The target was baseplate assembly protein GpJ.

Target sequence: MVENALNSENVRPVADRLTVRSAEIIPYRVEATIFLYPGPEAEPVMAAAKASLQKYIASQTRLGRDIRRSAIFAALHVEGVQRVELASPLADVVLNKTQAASCTQWSVTNGGTDE

Starting nanobody: QVQLVESGGGLVQAGGSLRLSCAASGRTSGINAMGWYRQAPGKQRELVAAISSNGSTNYGDFVKGRFTISRGNAKNTVYLQMNSLSVEDTAVYYCAAEIILRARGPGEPPKTELYWGQGTQVTVSS

The two are predicted to dock like this:
Amino acid sequence: MVENALNSENVRPVADRLTVRSAEIIPYRVEATIFLYPGPEAEPVMAAAKASLQKYIASQTRLGRDIRRSAIFAALHVEGVQRVELASPLADVVLNKTQAASCTQWSVTNGGTDE
Amino acid sequence: QVQLVESGGGLVQAGGSLRLSCAASGRTSGINAMGWYRQAPGKQRELVAAISSNGSTNYGDFVKGRFTISRGNAKNTVYLQMNSLSVEDTAVYYCAAEIILRARGPGEPPKTELYWGQGTQVTVSS
């Protein structure tokens, strides 16, 4: 008791009690348009791209896991995809160890074919 | 409640340069990133450049080093320096801002919203 009163290291304004906090949730959204090579039916390619994106999103729900535009491009660039245009997130979502990203909305649109 | 105002558009000769600016006003404290999109007639809107609050930048593939995005003193203003312009750069250029909206109550996750300016016309003549 007296030691705590004499030792300022044991008395902190915010940390006087057990410091248990929820992680800070940083929301993001994914808006993408993918362009397909001519030829095969679009539906299987679109489904594969969406599934791959969902897997990426699920894998990034842990603390400190950044959301990288480059990783989203890689996830969407499945067989049959010519290129990806990513509208959102507008920039990478970089997190510290007390933050976690949460995707609140995603959409992947077929932009047509391109060579 | 965020308003974005673009300026700096206009008519320029091929090979020339323009500098666009965008100022955000209103509830700007949650801005996470700002950037520029463009849309030419008959084409889809496409990302030109974006910059995050931590300084990370992204550019559309077609930029090929010709454009540079930067931020003003406050994180409410961004600039786009556009060099070596060609006719294919003719489009309406829109400022965009991604805003983090705080949760409205306990148990509700925070959200993001994407806000758009009215656009500024850039016309490149040959």

All structures and effects described here were predicted, and none rests on a binding measurement.

## E98D

The first mutant, E98D, shortened a CDR3 side chain (numbering is sequential along each chain). E98 had rested against target P89 and L90 and hydrogen-bonded to target S88 and the L90 backbone. Predicted affinity was essentially unchanged, and the starting nanobody remained the baseline. D98 only grazed L90, but binder N58 gained a hydrogen bond to target D92 and binder A96 met L90, which may have compensated.

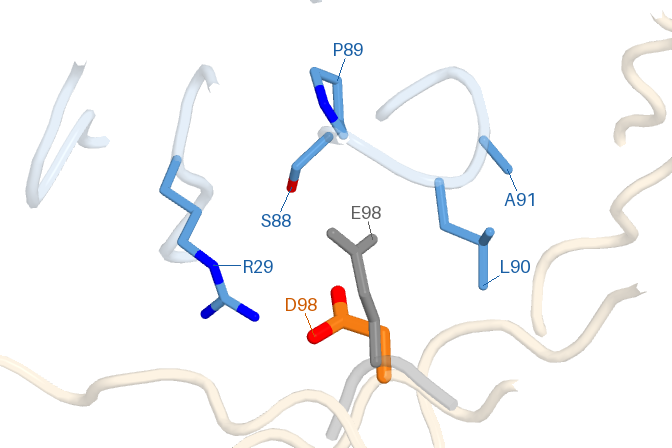
E98D near target S88, P89 and L90, with the old side chain gray, the new one orange and target residues blue. Here and below, any dashes link polar atoms that lie close in one sampled model; the discussion ignores those that don't recur across predictions.

## T112P

T112P replaced a CDR3 threonine that lay against target P27. The mutant was a better predicted binder and became the baseline. P112 touched both P27 and Y28 of the target, and its rigid ring plausibly steadied the loop against theirs. Elsewhere, binder A50 reached target A91, and binder N54 and N58 hydrogen-bonded to the target backbone at V94 and D92, respectively, although binder Y37 lost its packing against target A87.

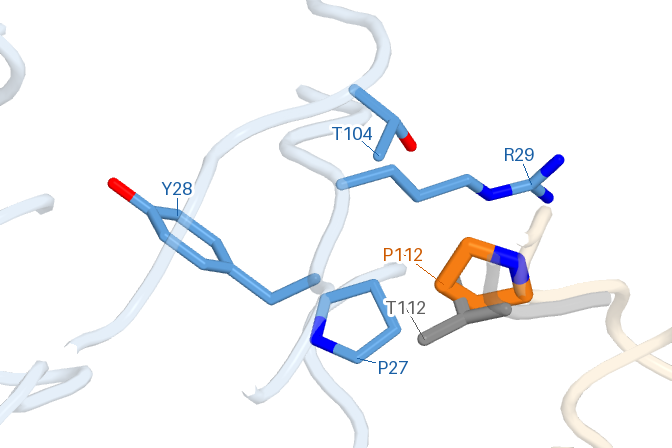
T112P with target P27, Y28, R29 and T104.

## N32V

In CDR1, N32V exchanged an asparagine that had no persistent contact with the target. Predicted affinity increased, and the swap was carried forward. Valine made no lasting contact either, so the contacts did not explain the gain.

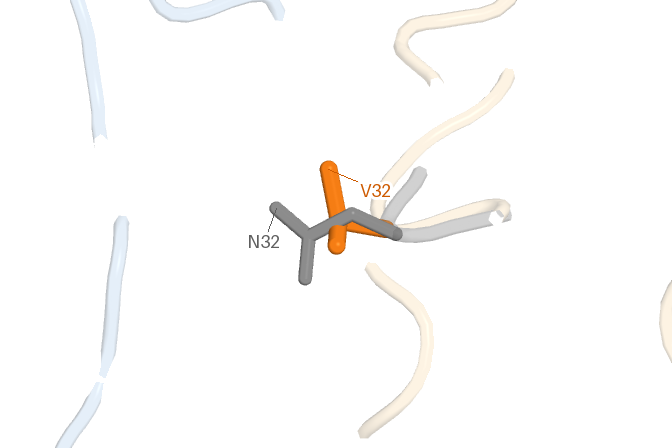
N32V, with no target residue near enough to be shown.

## A50S+E98Y

A50S+E98Y altered A50 in CDR2, which touched target L90 and A91, together with E98, which engaged target S88, P89 and L90. The result was a large predicted loss, and the pair was dropped. No reliable binding arrangement emerged. A hydroxyl beside the nonpolar L90 or crowding by tyrosine could have been responsible, but their effects were inseparable.

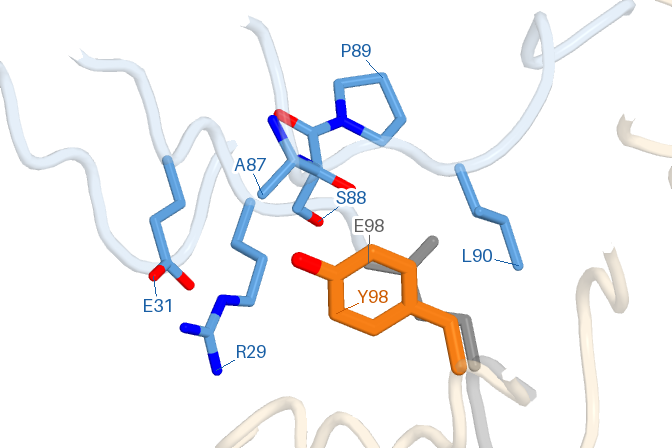
E98Y laid onto the baseline pose, near target R29, E31, S88 and L90.

## A33V+S56A

A33V+S56A enlarged a CDR1 alanine in contact with target L90 and trimmed a CDR2 serine that brushed target V94. This mutant was a far poorer predicted binder and was set aside. Its position on the target was uncertain. The branched valine may have lacked room beside L90, though removal of the serine hydroxyl could also have mattered.

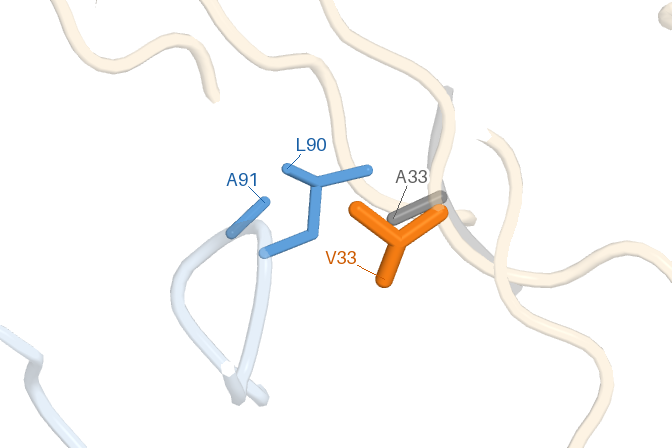
A33V superimposed on the baseline pose, beside target L90 and A91.

## S52M

S52M lengthened a CDR2 residue that only skimmed target A91 and D92. Predicted affinity decreased sharply, so serine stayed. The complex could not be modelled with confidence, perhaps because the space beside this target loop was too narrow for methionine.

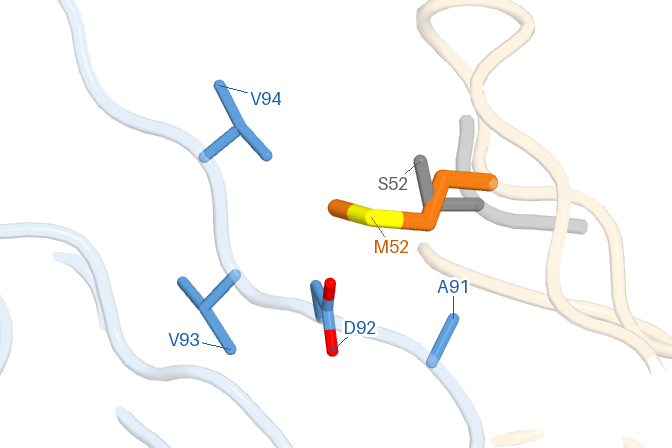
S52M beside target A91, D92, V93 and V94.

## P109L

P109L removed a CDR3 proline that lacked any stable target contact. The swap was neutral for predicted binding and was not kept. Leucine reached target T104, but this contact apparently added little or was offset by greater loop flexibility.

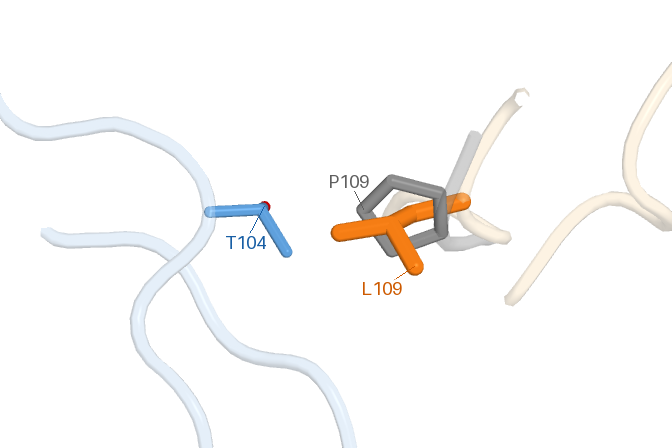
P109L next to target T104.

## T28I+S56T

T28I+S56T combined a swap at CDR1 T28, which had no sustained target contact, with one at S56, which lightly touched target V94. A large predicted gain followed, and both swaps entered the baseline. T56 sat against target D92 and V94, while I28 still found no steady partner. Binder Y37 regained its packing against target A87, binder L47 met target R69, and binder N58 met target A91. Threonine's added methyl group may have filled a gap, although neither swap was tested alone.

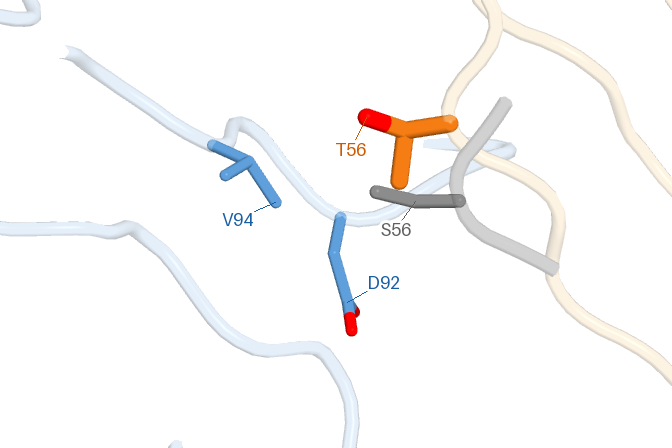
S56T with target D92 and V94.

## E98Y+L114W

E98Y+L114W introduced aromatic rings into CDR3, where E98 had contacted target S88 through L90 and L114 had leaned on target A87 and L90. Predicted affinity decreased steeply, leaving the baseline as it was. No dependable complex was obtained. Crowding around L90 would fit both mutants containing E98Y, but each carried another swap that might have caused the loss.

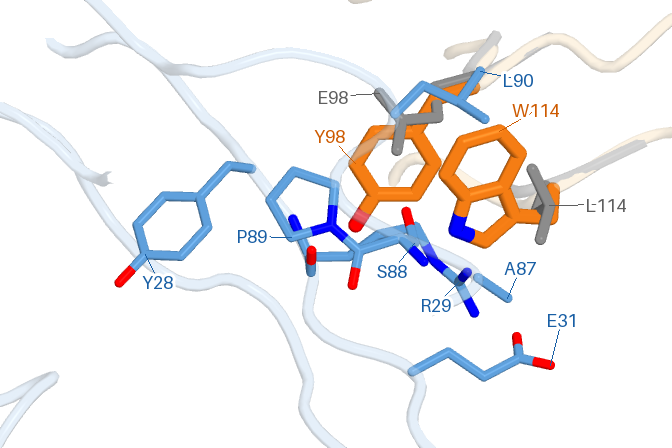
E98Y+L114W placed on the baseline pose, near target R29, A87, S88 and L90.

## V32N

V32N restored the original CDR1 asparagine in place of a valine that now grazed target P27. Predicted binding stayed about level, and the baseline kept valine. N32 hydrogen-bonded to the P27 backbone, while binder T56 lost its contact with target D92. Valine's earlier advantage therefore seemed to depend on the surrounding sequence.

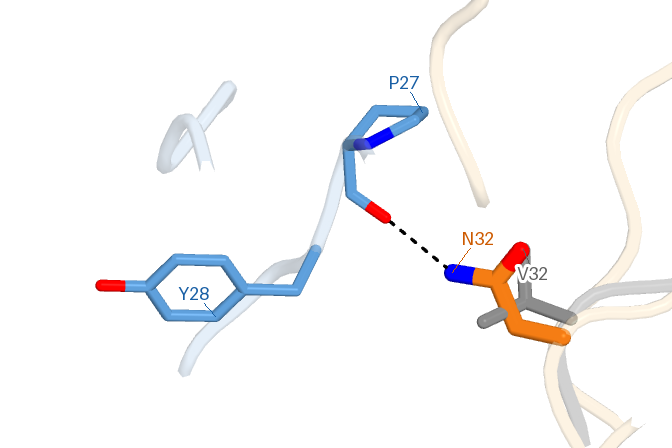
V32N near target P27 and Y28.

## N58T+E113Y

N58T+E113Y changed polar residues in CDR2 and CDR3. N58 had touched target R69, A91 and D92, hydrogen-bonding to both the backbone and side chain of D92, while E113 had hydrogen-bonded to target Q105. The mutant was a poorer predicted binder and was discarded. T58 retained only the A91 contact and the backbone bond, Y113 merely brushed target R29 and Q105, and binder T56 slipped off D92. Lost hydrogen bonding at either position could have accounted for the decline.

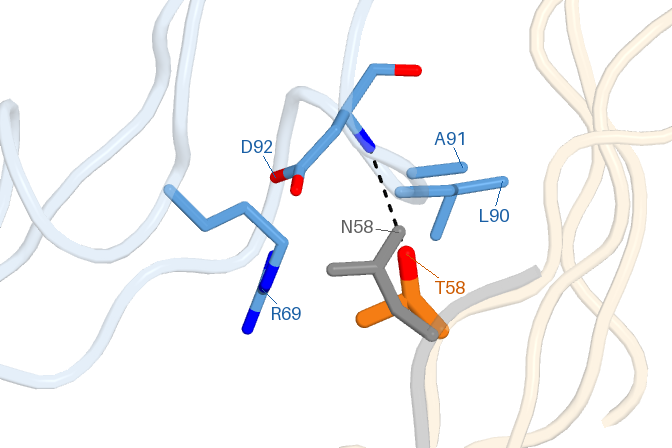
N58T among target R69, A91 and D92.

## M34F

M34F replaced a CDR1 methionine in marginal contact with target L90. There was no appreciable predicted gain or loss, and methionine was retained. Phenylalanine engaged L90 no more closely, which probably limited its influence. Binder L47 and N58 both lost contact with target R69, suggesting that this packing was dispensable.

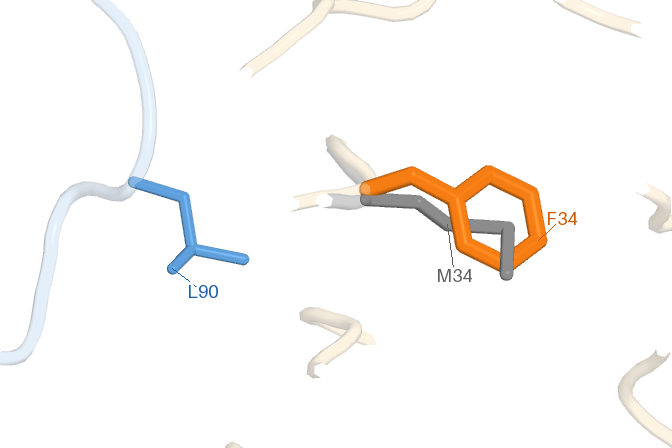
M34F near target L90.

## L114I

L114I moved the branch point of the CDR3 side chain that lay against target A87 and L90. The predicted loss was large, and leucine stayed. I114 kept A87 but no longer reached L90. Binder L47, T56 and P112 also lost their respective contacts with target R69, D92 and T104. Since both isomers are hydrophobic, shape was the likely cause.

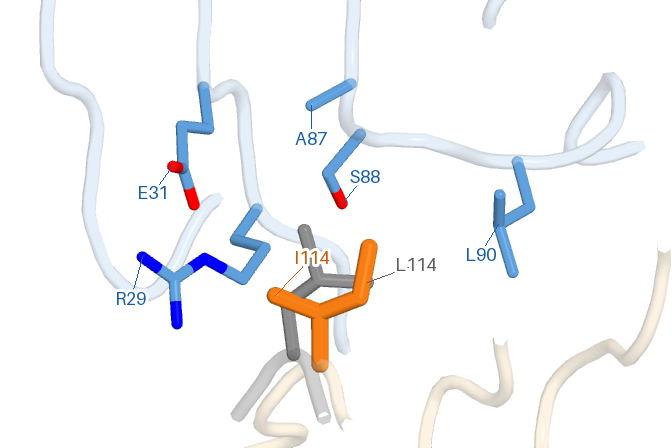
L114I with target A87, S88 and L90.

## N58R

N58R put arginine in place of the CDR2 asparagine that touched target R69 and A91 and hydrogen-bonded to target D92. It was a much poorer predicted binder and was not adopted. No trustworthy placement on the target was found. Although arginine could in principle pair with D92, its length and its positive charge near R69 may have prevented a fit.

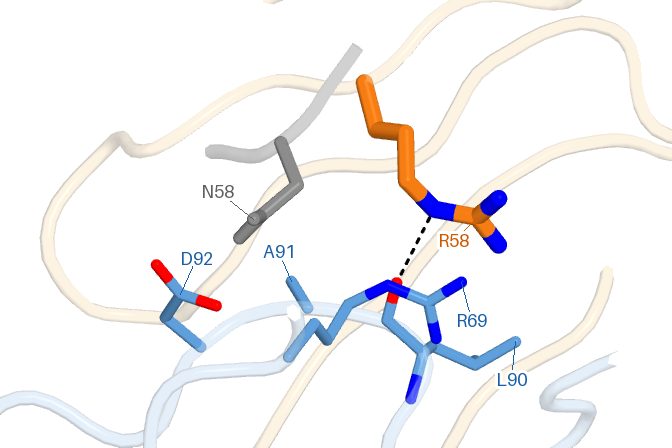
N58R near target R69, A91 and D92.

## S52Y

S52Y substituted an aromatic residue for the CDR2 serine in faint contact with target A91 and D92. Predicted affinity decreased greatly, and the baseline stood. As with methionine, the binding geometry was unresolved, consistent with a site too confined for a large side chain.

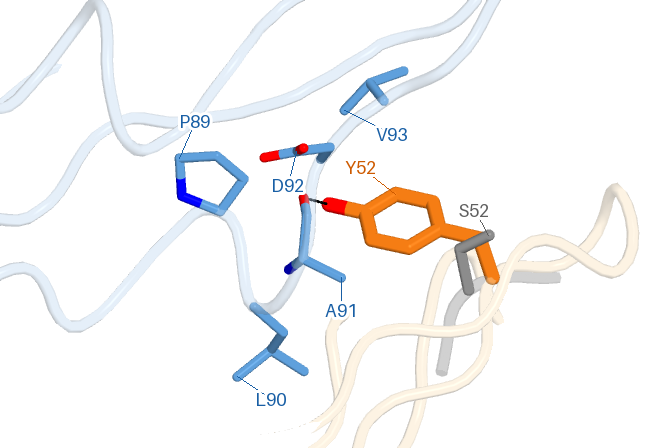
S52Y beside target L90, A91, D92 and V93.

## The preferred design

The best design overall carried T28I+N32V+S56T+T112P. It was a far better predicted binder than the starting nanobody, with a confidently modelled interface.

Final sequence: QVQLVESGGGLVQAGGSLRLSCAASGRISGIVAMGWYRQAPGKQRELVAAISSNGTTNYGDFVKGRFTISRGNAKNTVYLQMNSLSVEDTAVYYCAAEIILRARGPGEPPKPELYWGQGTQVTVSS

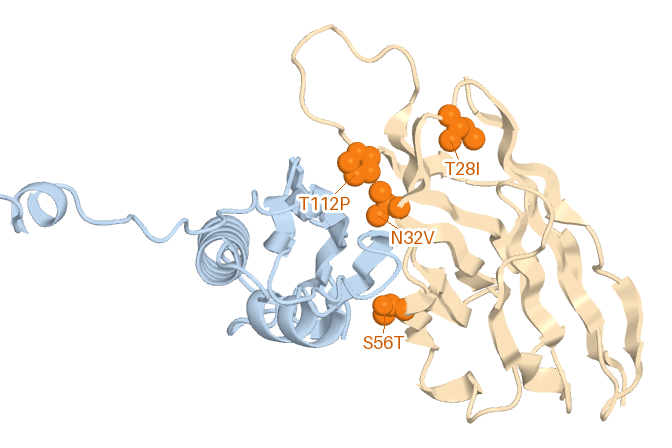
The final complex, with the target pale blue, the binder pale orange and side chains differing from the start as orange spheres.

The predictions favored a close nonpolar fit around target L90, supplied by binder A33, Y37, A50, A96 and L114, with leucine strongly preferred to isoleucine at 114. Binder E98 bordered this patch, although aspartate was tolerated. Along target A91 to V94, they favored compact polar CDR2 residues: a small serine at 52, hydrogen-bonding asparagines at 54 and 58, and threonine at 56, whose gain came jointly with T28I. Against target P27 and Y28, they preferred proline at binder position 112, with the neighboring E113 hydrogen-bonding to target Q105.

The clearest things to avoid in the binder were bulk at 52, arginine at 58 and isoleucine at 114. Larger residues at 33, 50, 98 and 114 also accompanied large predicted losses, though only in paired swaps, suggesting that the space around target L90 should not be crowded.